# Fitting an antibody to a DUF4430 domain-containing protein

How can one antibody satisfy charged lysines, exposed backbone and greasy side chains on the same small surface? This site on a DUF4430 domain-containing protein from Euteleosteomorpha spreads all three across strands and loops. Covering nonpolar groups is favorable, but any polar group buried alongside them needs a partner to replace its water.

Target sequence: MNCVFTWFVWCEALLLSLLPWTLTEAPPMIPIAIMVKNTLQNKPLQTYKTEVISGGILLGAMTRLRDSDAGFTFTFSDNVNYGPYLESVNGVTGNNEAHTYWELLANVTNGGFQRTEVGIGCIIPSPYQQIILNFTVW

Starting antibody Fv: VH: QVQLVQSGAEVKKPGASVKVSCKASGYDFEYSEFHWVRQAPGQGLEWMGYIVPGLGDIKYNEKFKGKATMTSDTSASTAYMELSSLRSDDTAVYYCARDGYSNGNTLLYWGQGTTVTVSS VL: DIVMTQSPSTLSASVGDRVTITCKASQSVNRNLAWYQQKPGKAPKLLISDAKKLQSGVPSRFSGSGSGTEFTLTISSLQPDDFATYFCQQLDDLPLTFGQGTKLEIK

Folding the sequences together gives this model.
């Protein structure tokens, strides 16, 4: 995949004469933060800075972070109703018997956090968005 | 570059209060963890707690509940710790420290320390 | 609370020596352990995170090892600049706790 970097693409009115030498553009990477909250097990809050391709999904950002040396891990399974379902974060797995699970929250424009309506396979983060993975009860 | 600049040394009498400030430069004040660590003269390090300004998330070491109060002012990029009802055994250097993000929650950035001396 | 116990409390050594400082946790902290160096009148400086990961700018003569309950900090060839107090810290569980420190002195 040949990349045309984001600033070339967005500033580009007269680049038509140069298009043959630029085959593709690199999509902009947008910065986000993933915060792992586990008050139930008395863990300190863990904040990870990562990035996602503009228009990309949260699962992609989490995968990039897992594949780095940050020490972030997670697992998921397919769910017929929600798609990729977050099972574990940093070695902590939700348990139906204990009614524990990983809740997804994202910050909103007016401050504060709201539970997302969709799972990690459908969330498209905004630039600088803060995502909480919260180990809690249902 | 991240820098943490703390307020200057304080000399207080028993029963007074003191408020130590920690001004952060750089970016991302709201979602950083700001820790407070105390060191009594000739002693080791004690973790007092942390605050995450943007979440309002505050965790105290139980040993310091009622003694320490942590707050923040996002507009000033400043974290605060107030010590109340000072006693002579509160004499110590008080550090603020910030994690380095994606390197675990280790304390990468440290303020210079604020010496609080409590004497009659 | 997880108790972190360092040994020795004081260590005397000569330039060029290999020194080892041990940190023992009262329960498993996995690899959530950091090492700090503190010189008199200065703030602590992070040396090692995640038990073994050398912080950028820290000389390669410093290394960390261990997991679970027992960890070591090793200085392979002691230099004059290495006189300091060394602390371990666990970051696995609240409250975060430090070892009592190991003072490294020149013989």

Every structure and binding effect here is computed rather than measured. Numbering is sequential along each chain. Antibody residues carry VH or VL, and unprefixed residues belong to the target. Each mutant is built on and compared with the baseline, the best design so far, which changes only where stated.

## VH Y31F, VH Y50Q and VL L94F

Are these mutations a good or bad idea for binding? Bad: predicted binding drops sharply.

In the baseline, VH Y31 lies against M35, F113 and Q130, VH Y50 hydrogen-bonds to the L45 backbone, and VL L94 nestles against N42, K43 and P44. The mutant has no reliable pose, so the loss cannot be traced to one change.

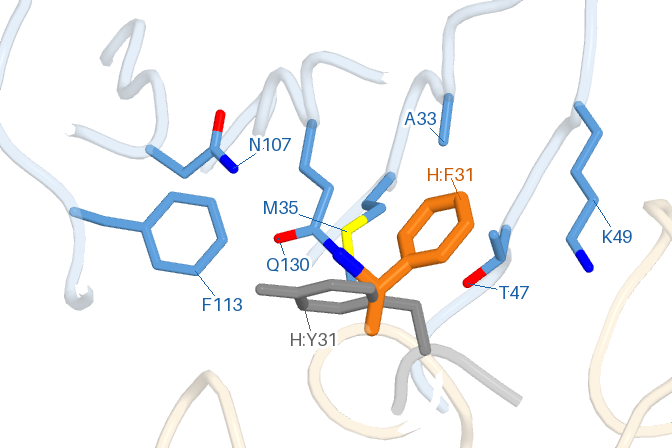
VH Y31F near M35, F113 and Q130, with the old side chain gray, the new one orange and target residues blue. Only one of the repeated predictions is pictured each time, with dashes for its possible hydrogen bonds; only those that persist from model to model count as bonds in the text.

## VH D28Y, VH S102M and VL D92P

What is the expected outcome of this combination? Binding is likely much impaired.

Salt bridges from VH D28 to K49 and from VL D92 to K43 lose their acids, while VH S102 had only grazed the target. Leaving those lysines unpaired is a plausible cause, though the mutant's placement is uncertain.

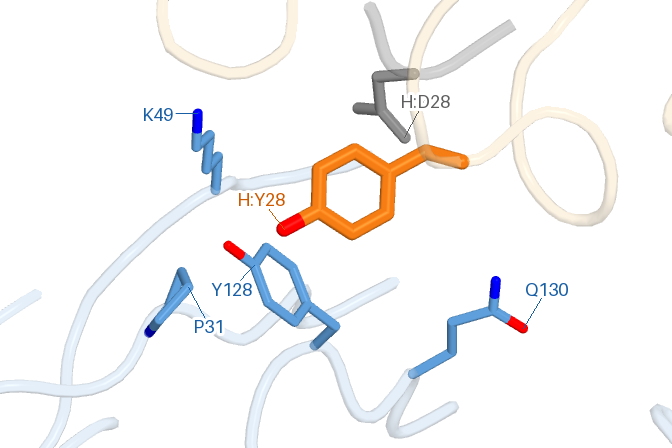
VH D28Y near P31, K49 and Y128.

## VH V52I and VH Y101T

Does this pair enhance affinity over the baseline? No, predicted affinity is diminished.

VH I52 touches L45 as valine did. VH Y101 rested on T47 and K49, whereas threonine scarcely reaches T47. VH Y50 also leaves P44, and VH R98 approaches the like-charged K49. Lost packing and repulsion may both contribute.

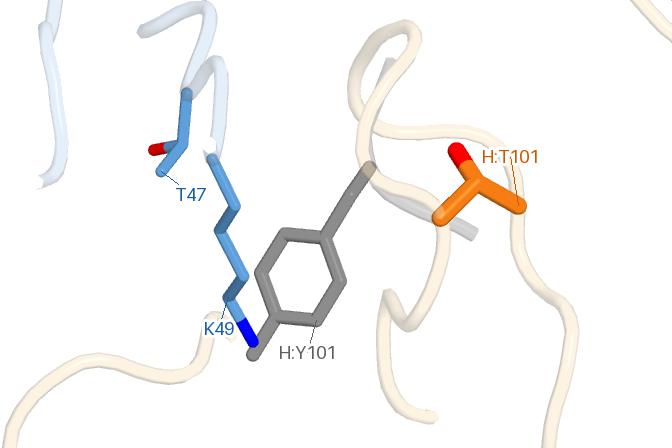
VH Y101T beside T47 and K49.

## VH Y27N, VH Y31H, VL D92A and VL L94V

Would these mutations hurt binding? Yes, they are predicted to hurt badly.

VH Y27 was marginal, but VH Y31H puts a smaller, more polar ring where tyrosine met M35 and F113. The VL mutations remove the acid paired with K43 and shorten the side chain against P44. No dependable pose shows which matters most.

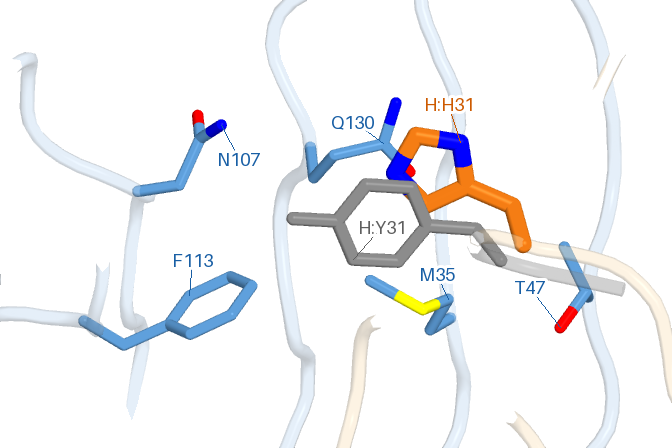
VH Y31H overlaid on the baseline pose, near M35, F113 and Q130.

## VH Y101W and VH S102V

Is this pair a good or bad idea? Bad: modelled binding falls steeply.

Tryptophan enlarges the ring that met T47 and K49, and valine adds branching near K49 and A70. Together they may crowd the loop, although the new contacts cannot be established.

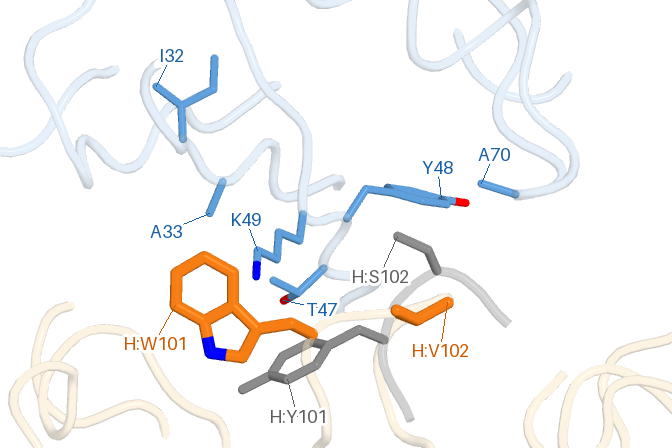
VH Y101W and VH S102V near T47, K49 and A70.

## VH E33Y and VL K53Y

How should these tyrosines affect binding? It is likely far weaker than the baseline's.

VH E33 lay against L45, and VL K53 held D69 through a salt bridge and a hydrogen bond to its backbone. Tyrosine cannot supply that charge and may be too bulky at either position. The mutant finds no convincing pose.

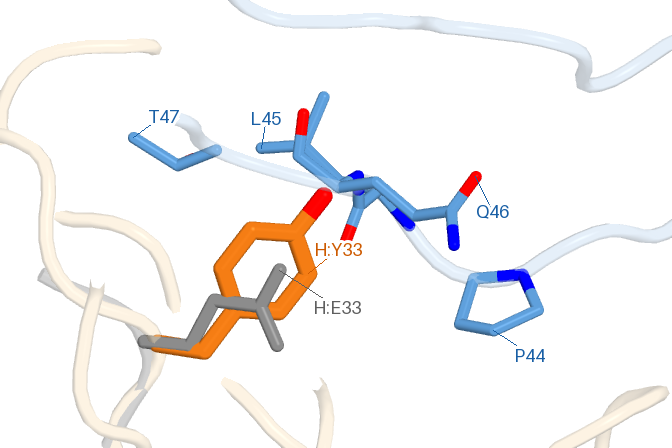
VH E33Y overlaid on the baseline pose, near L45 and T47.

## VH L55T, VH Y101F and VL D92P

Does this mutant show enhanced affinity? No, computed affinity is greatly diminished.

Threonine offers less nonpolar surface than VH L55 gave F113 and I132, and VH Y101F drops a hydroxyl. VL D92P again removes the acid facing K43 and constrains the backbone. Without a trustworthy pose, each remains a suspect.

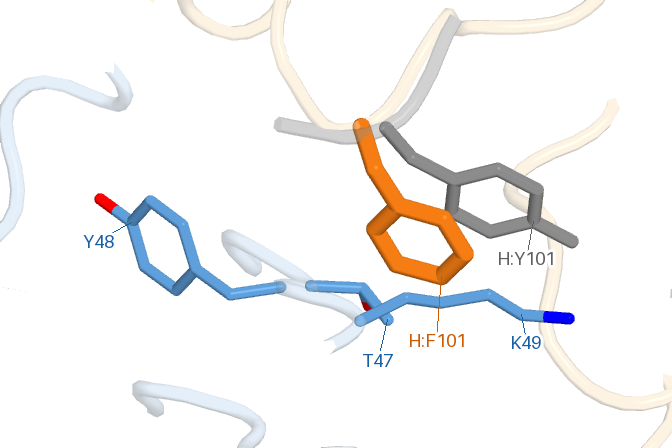
VH Y101F overlaid on the baseline pose, near T47, Y48 and K49.

## VH D28Y, VH L55F, VH D57N and VL L94F

Would this set weaken the antibody's hold? Yes, the predicted loss is large.

VH D57 had no steady contact, but VH D28Y removes a partner for K49. Rigid rings replace the leucines facing F113 and the N42–P44 loop. Charge loss or poor fit could be responsible, though the new arrangement is unresolved.

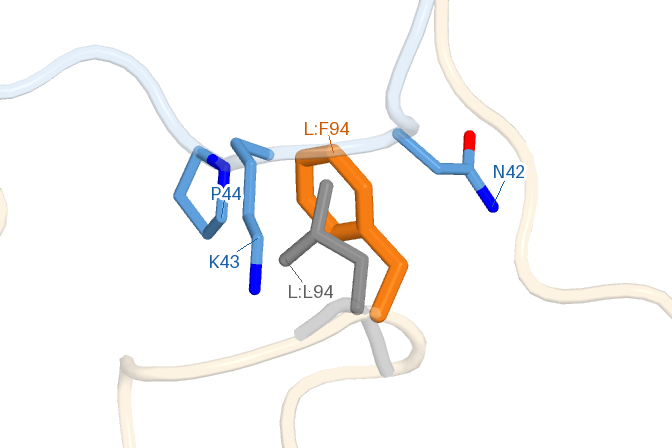
VL L94F beside N42, K43 and P44.

## VH L55W, VH Y101D and VL D93H

Are these mutations a good or bad idea? Good: predicted affinity rises, and all three enter the baseline.

VH W55 keeps leucine's contacts with F113 and I132 and extends to M35, K37 and L45. VL H93 settles against N42, which aspartate only brushed. The pose shifts, letting VH S32 hydrogen-bond to K49. These gains may outweigh the packing lost at VH 101 and the release of P44 and L45 by VH Y50.

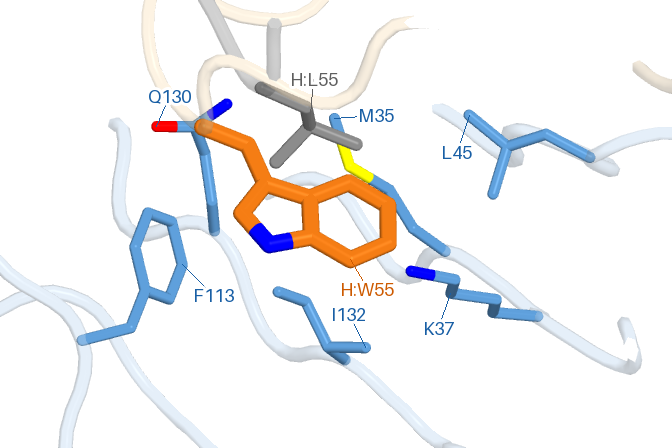
VH L55W among M35, K37, L45, F113 and I132.

## VH G54W, VH D57Y and VH N103Y

What outcome is expected from these aromatic mutations? Binding is likely impaired.

All three rings find partners: VH W54 meets F113 and Q130, VH Y57 meets K37 and L45, and VH Y103 meets Y48 and A70. However, the baseline's salt bridge from VH D57 to K37 disappears, and VH E33 loses packing and its bond to the T47 backbone. Extra surface apparently fails to repay those losses.

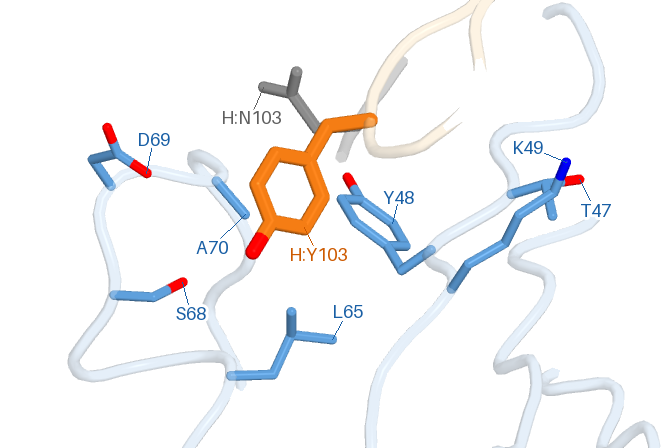
VH N103Y near Y48, D69 and A70.

## VH Y31F, VH W55L, VH D101A and VL N32Y

Does this combination enhance affinity? No, predicted affinity is comparable, so the baseline stays.

VH L55 gives up tryptophan's wider reach, while VH F31 lies against F113 and Q130. VH A101 and VL Y32 only skim the target. VH Y50 regains P44 and L45, perhaps offsetting the hydrogen bonds lost by VH S32 and VH E33.

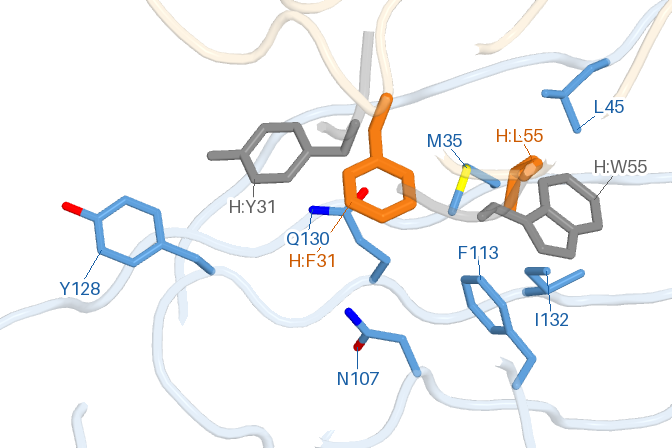
VH Y31F and VH W55L near M35, F113, Q130 and I132.

## VH Y31F, VH D57N, VH G104D and VL L94P

Would these mutations hurt binding? Yes, severely, according to the prediction.

Proline lacks the backbone NH that VL L94 can offer N42. VH D57N removes the charge facing K37, and VH G104D adds an acid close to T47. No clear pose emerges, but these seem likelier causes than VH Y31F, which also appears in the preceding, neutral mutant.

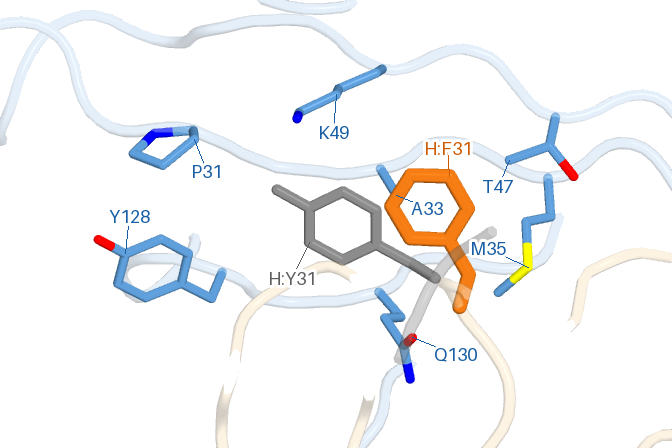
VH Y31F near A33, K49, Y128 and Q130.

## VH G54A, VH D57G, VH D99E and VL L94F

Is this set a good or bad idea? Bad: expected binding drops a long way.

The K37 salt bridge again loses its acid, the acid paired with K49 lengthens, and VH A54 adds a methyl near F113. The mutant cannot be placed reliably. VL L94F recurs in heavy losses, suggesting a poor fit against the N42–P44 loop, but it is never tested alone.

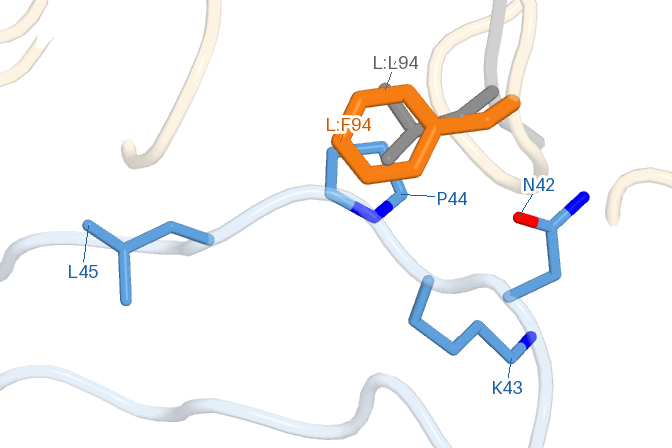
VL L94F near N42, K43, P44 and L45.

## VH E33Q, VH W55L, VH G56D and VH S102L

How should this mutant compare with the baseline? Binding is likely improved, and all four mutations carry forward.

VH E33 hydrogen-bonded to T47, whereas glutamine, whose amide can donate a hydrogen bond, engages the L45 backbone. VH Y50 also recovers that backbone and P44, and VH Y31 returns to F113. This may compensate for VH L55 covering less than tryptophan. VH D56 and VH L102 make little contact, so their roles are unclear.

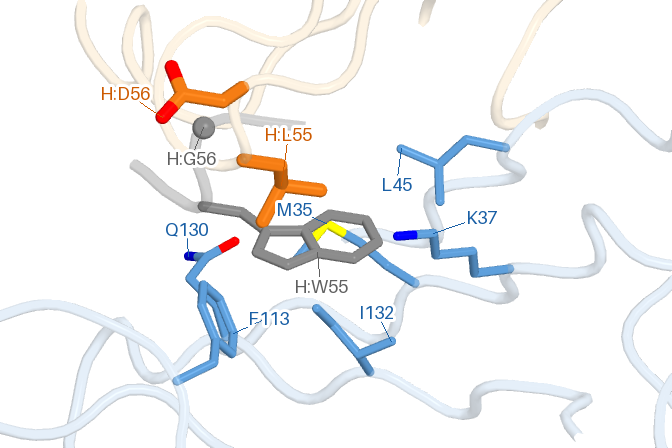
VH W55L and VH G56D near K37, L45 and F113.

## VH R98Y and VL L91T

Does this pair enhance affinity? No, computed affinity is comparable, and neither mutation is kept.

Tyrosine removes a positive charge near K49 but finds no steady partner, and VL T91 grazes P44 as leucine did. The third VH binding loop trades some backbone hydrogen bonds for others, plausibly an even exchange.

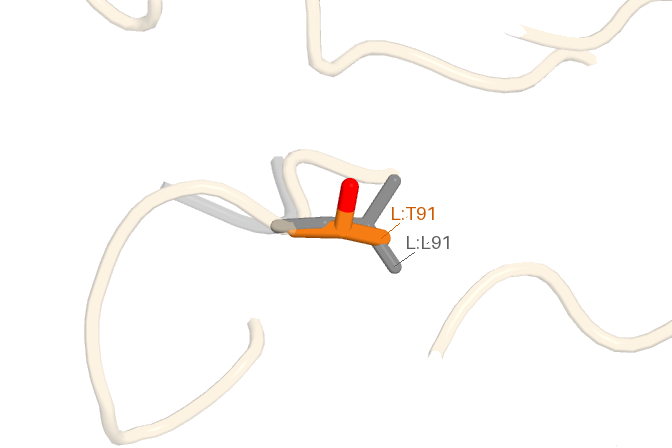
VL L91T, with no target residue close enough to draw.

## VH D101T, VH G104L, VL K53N and VL L94H

Would these mutations loosen the antibody's hold? Yes, a large loss is predicted.

Each replaced residue hydrogen-bonds to target backbone in the baseline: VH D101 at K49, VH G104 at T47, VL K53 at D69 and VL L94 at N42. VH D101 also pairs with the K49 charge. Disturbing them together may explain why no credible pose remains.

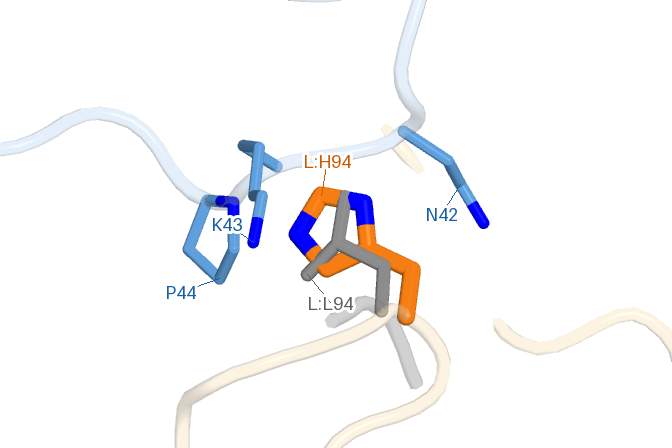
VL L94H beside N42, K43 and P44.

## VH D101Y and VL H93L

Is this pair a good or bad idea? Good: predicted affinity rises, and both mutations are kept.

VH Y101 gives up aspartate's hold on K49 to rest on T47 and hydrogen-bond to Q130. VL L93 sits against N42, which histidine only brushes in the baseline. VH L102 now meets A33, and VH N105 engages Q46 and the T47 backbone. The closer fit seems to outweigh losing salt bridges to K49, including that from VH D28.

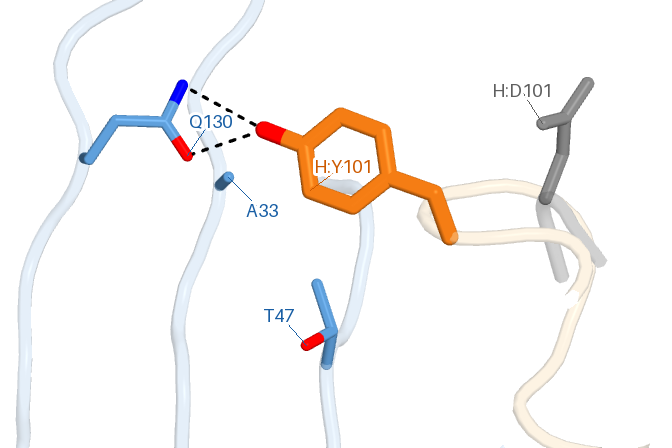
VH D101Y near A33, T47 and Q130, with the old binder overlaid on the new pose.

## What this target wants from a binder

That last mutant is the best design overall: VH: QVQLVQSGAEVKKPGASVKVSCKASGYDFEYSQFHWVRQAPGQGLEWMGYIVPGLDDIKYNEKFKGKATMTSDTSASTAYMELSSLRSDDTAVYYCARDGYLNGNTLLYWGQGTTVTVSS VL: DIVMTQSPSTLSASVGDRVTITCKASQSVNRNLAWYQQKPGKAPKLLISDAKKLQSGVPSRFSGSGSGTEFTLTISSLQPDDFATYFCQQLDLLPLTFGQGTKLEIK

It differs from the start by VH E33Q, VH G56D, VH S102L and VL D93L. Its predicted binding is far better, and its interface is confidently modelled.

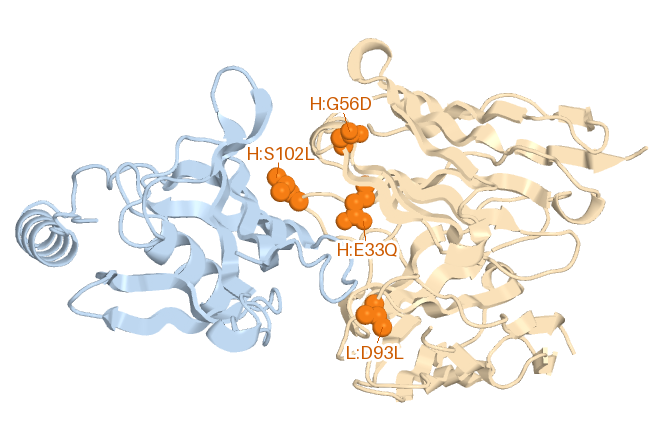
The final complex, with the target pale blue, the binder pale orange and side chains that differ from the start as orange spheres.

At the N42–P44 loop, the predictions favor an acid at VL 92 for K43, followed by leucines at VL 93, VL 94 and VL 96. Along L45–T47, they favor side chains that can hydrogen-bond to backbone: VH Q33, VH Y50 and VH N105. Across the strands, they favor tyrosine at VH 31 for F113 and Q130, tyrosine at VH 101 for T47 and Q130, and leucines at VH 55 for F113 and VH 102 for A33 and K49. There is some latitude, since VH W55 and VH D101 also appear in an improved mutant.

The predictions disfavor every mutant that replaces VL D92, VL L94, VL K53, VH D57 or VH G104, although other mutations always share the blame. They also discourage adding aromatic bulk merely to cover more surface. The favored design combines moderate nonpolar packing with hydrogen-bond partners for the target's exposed backbone.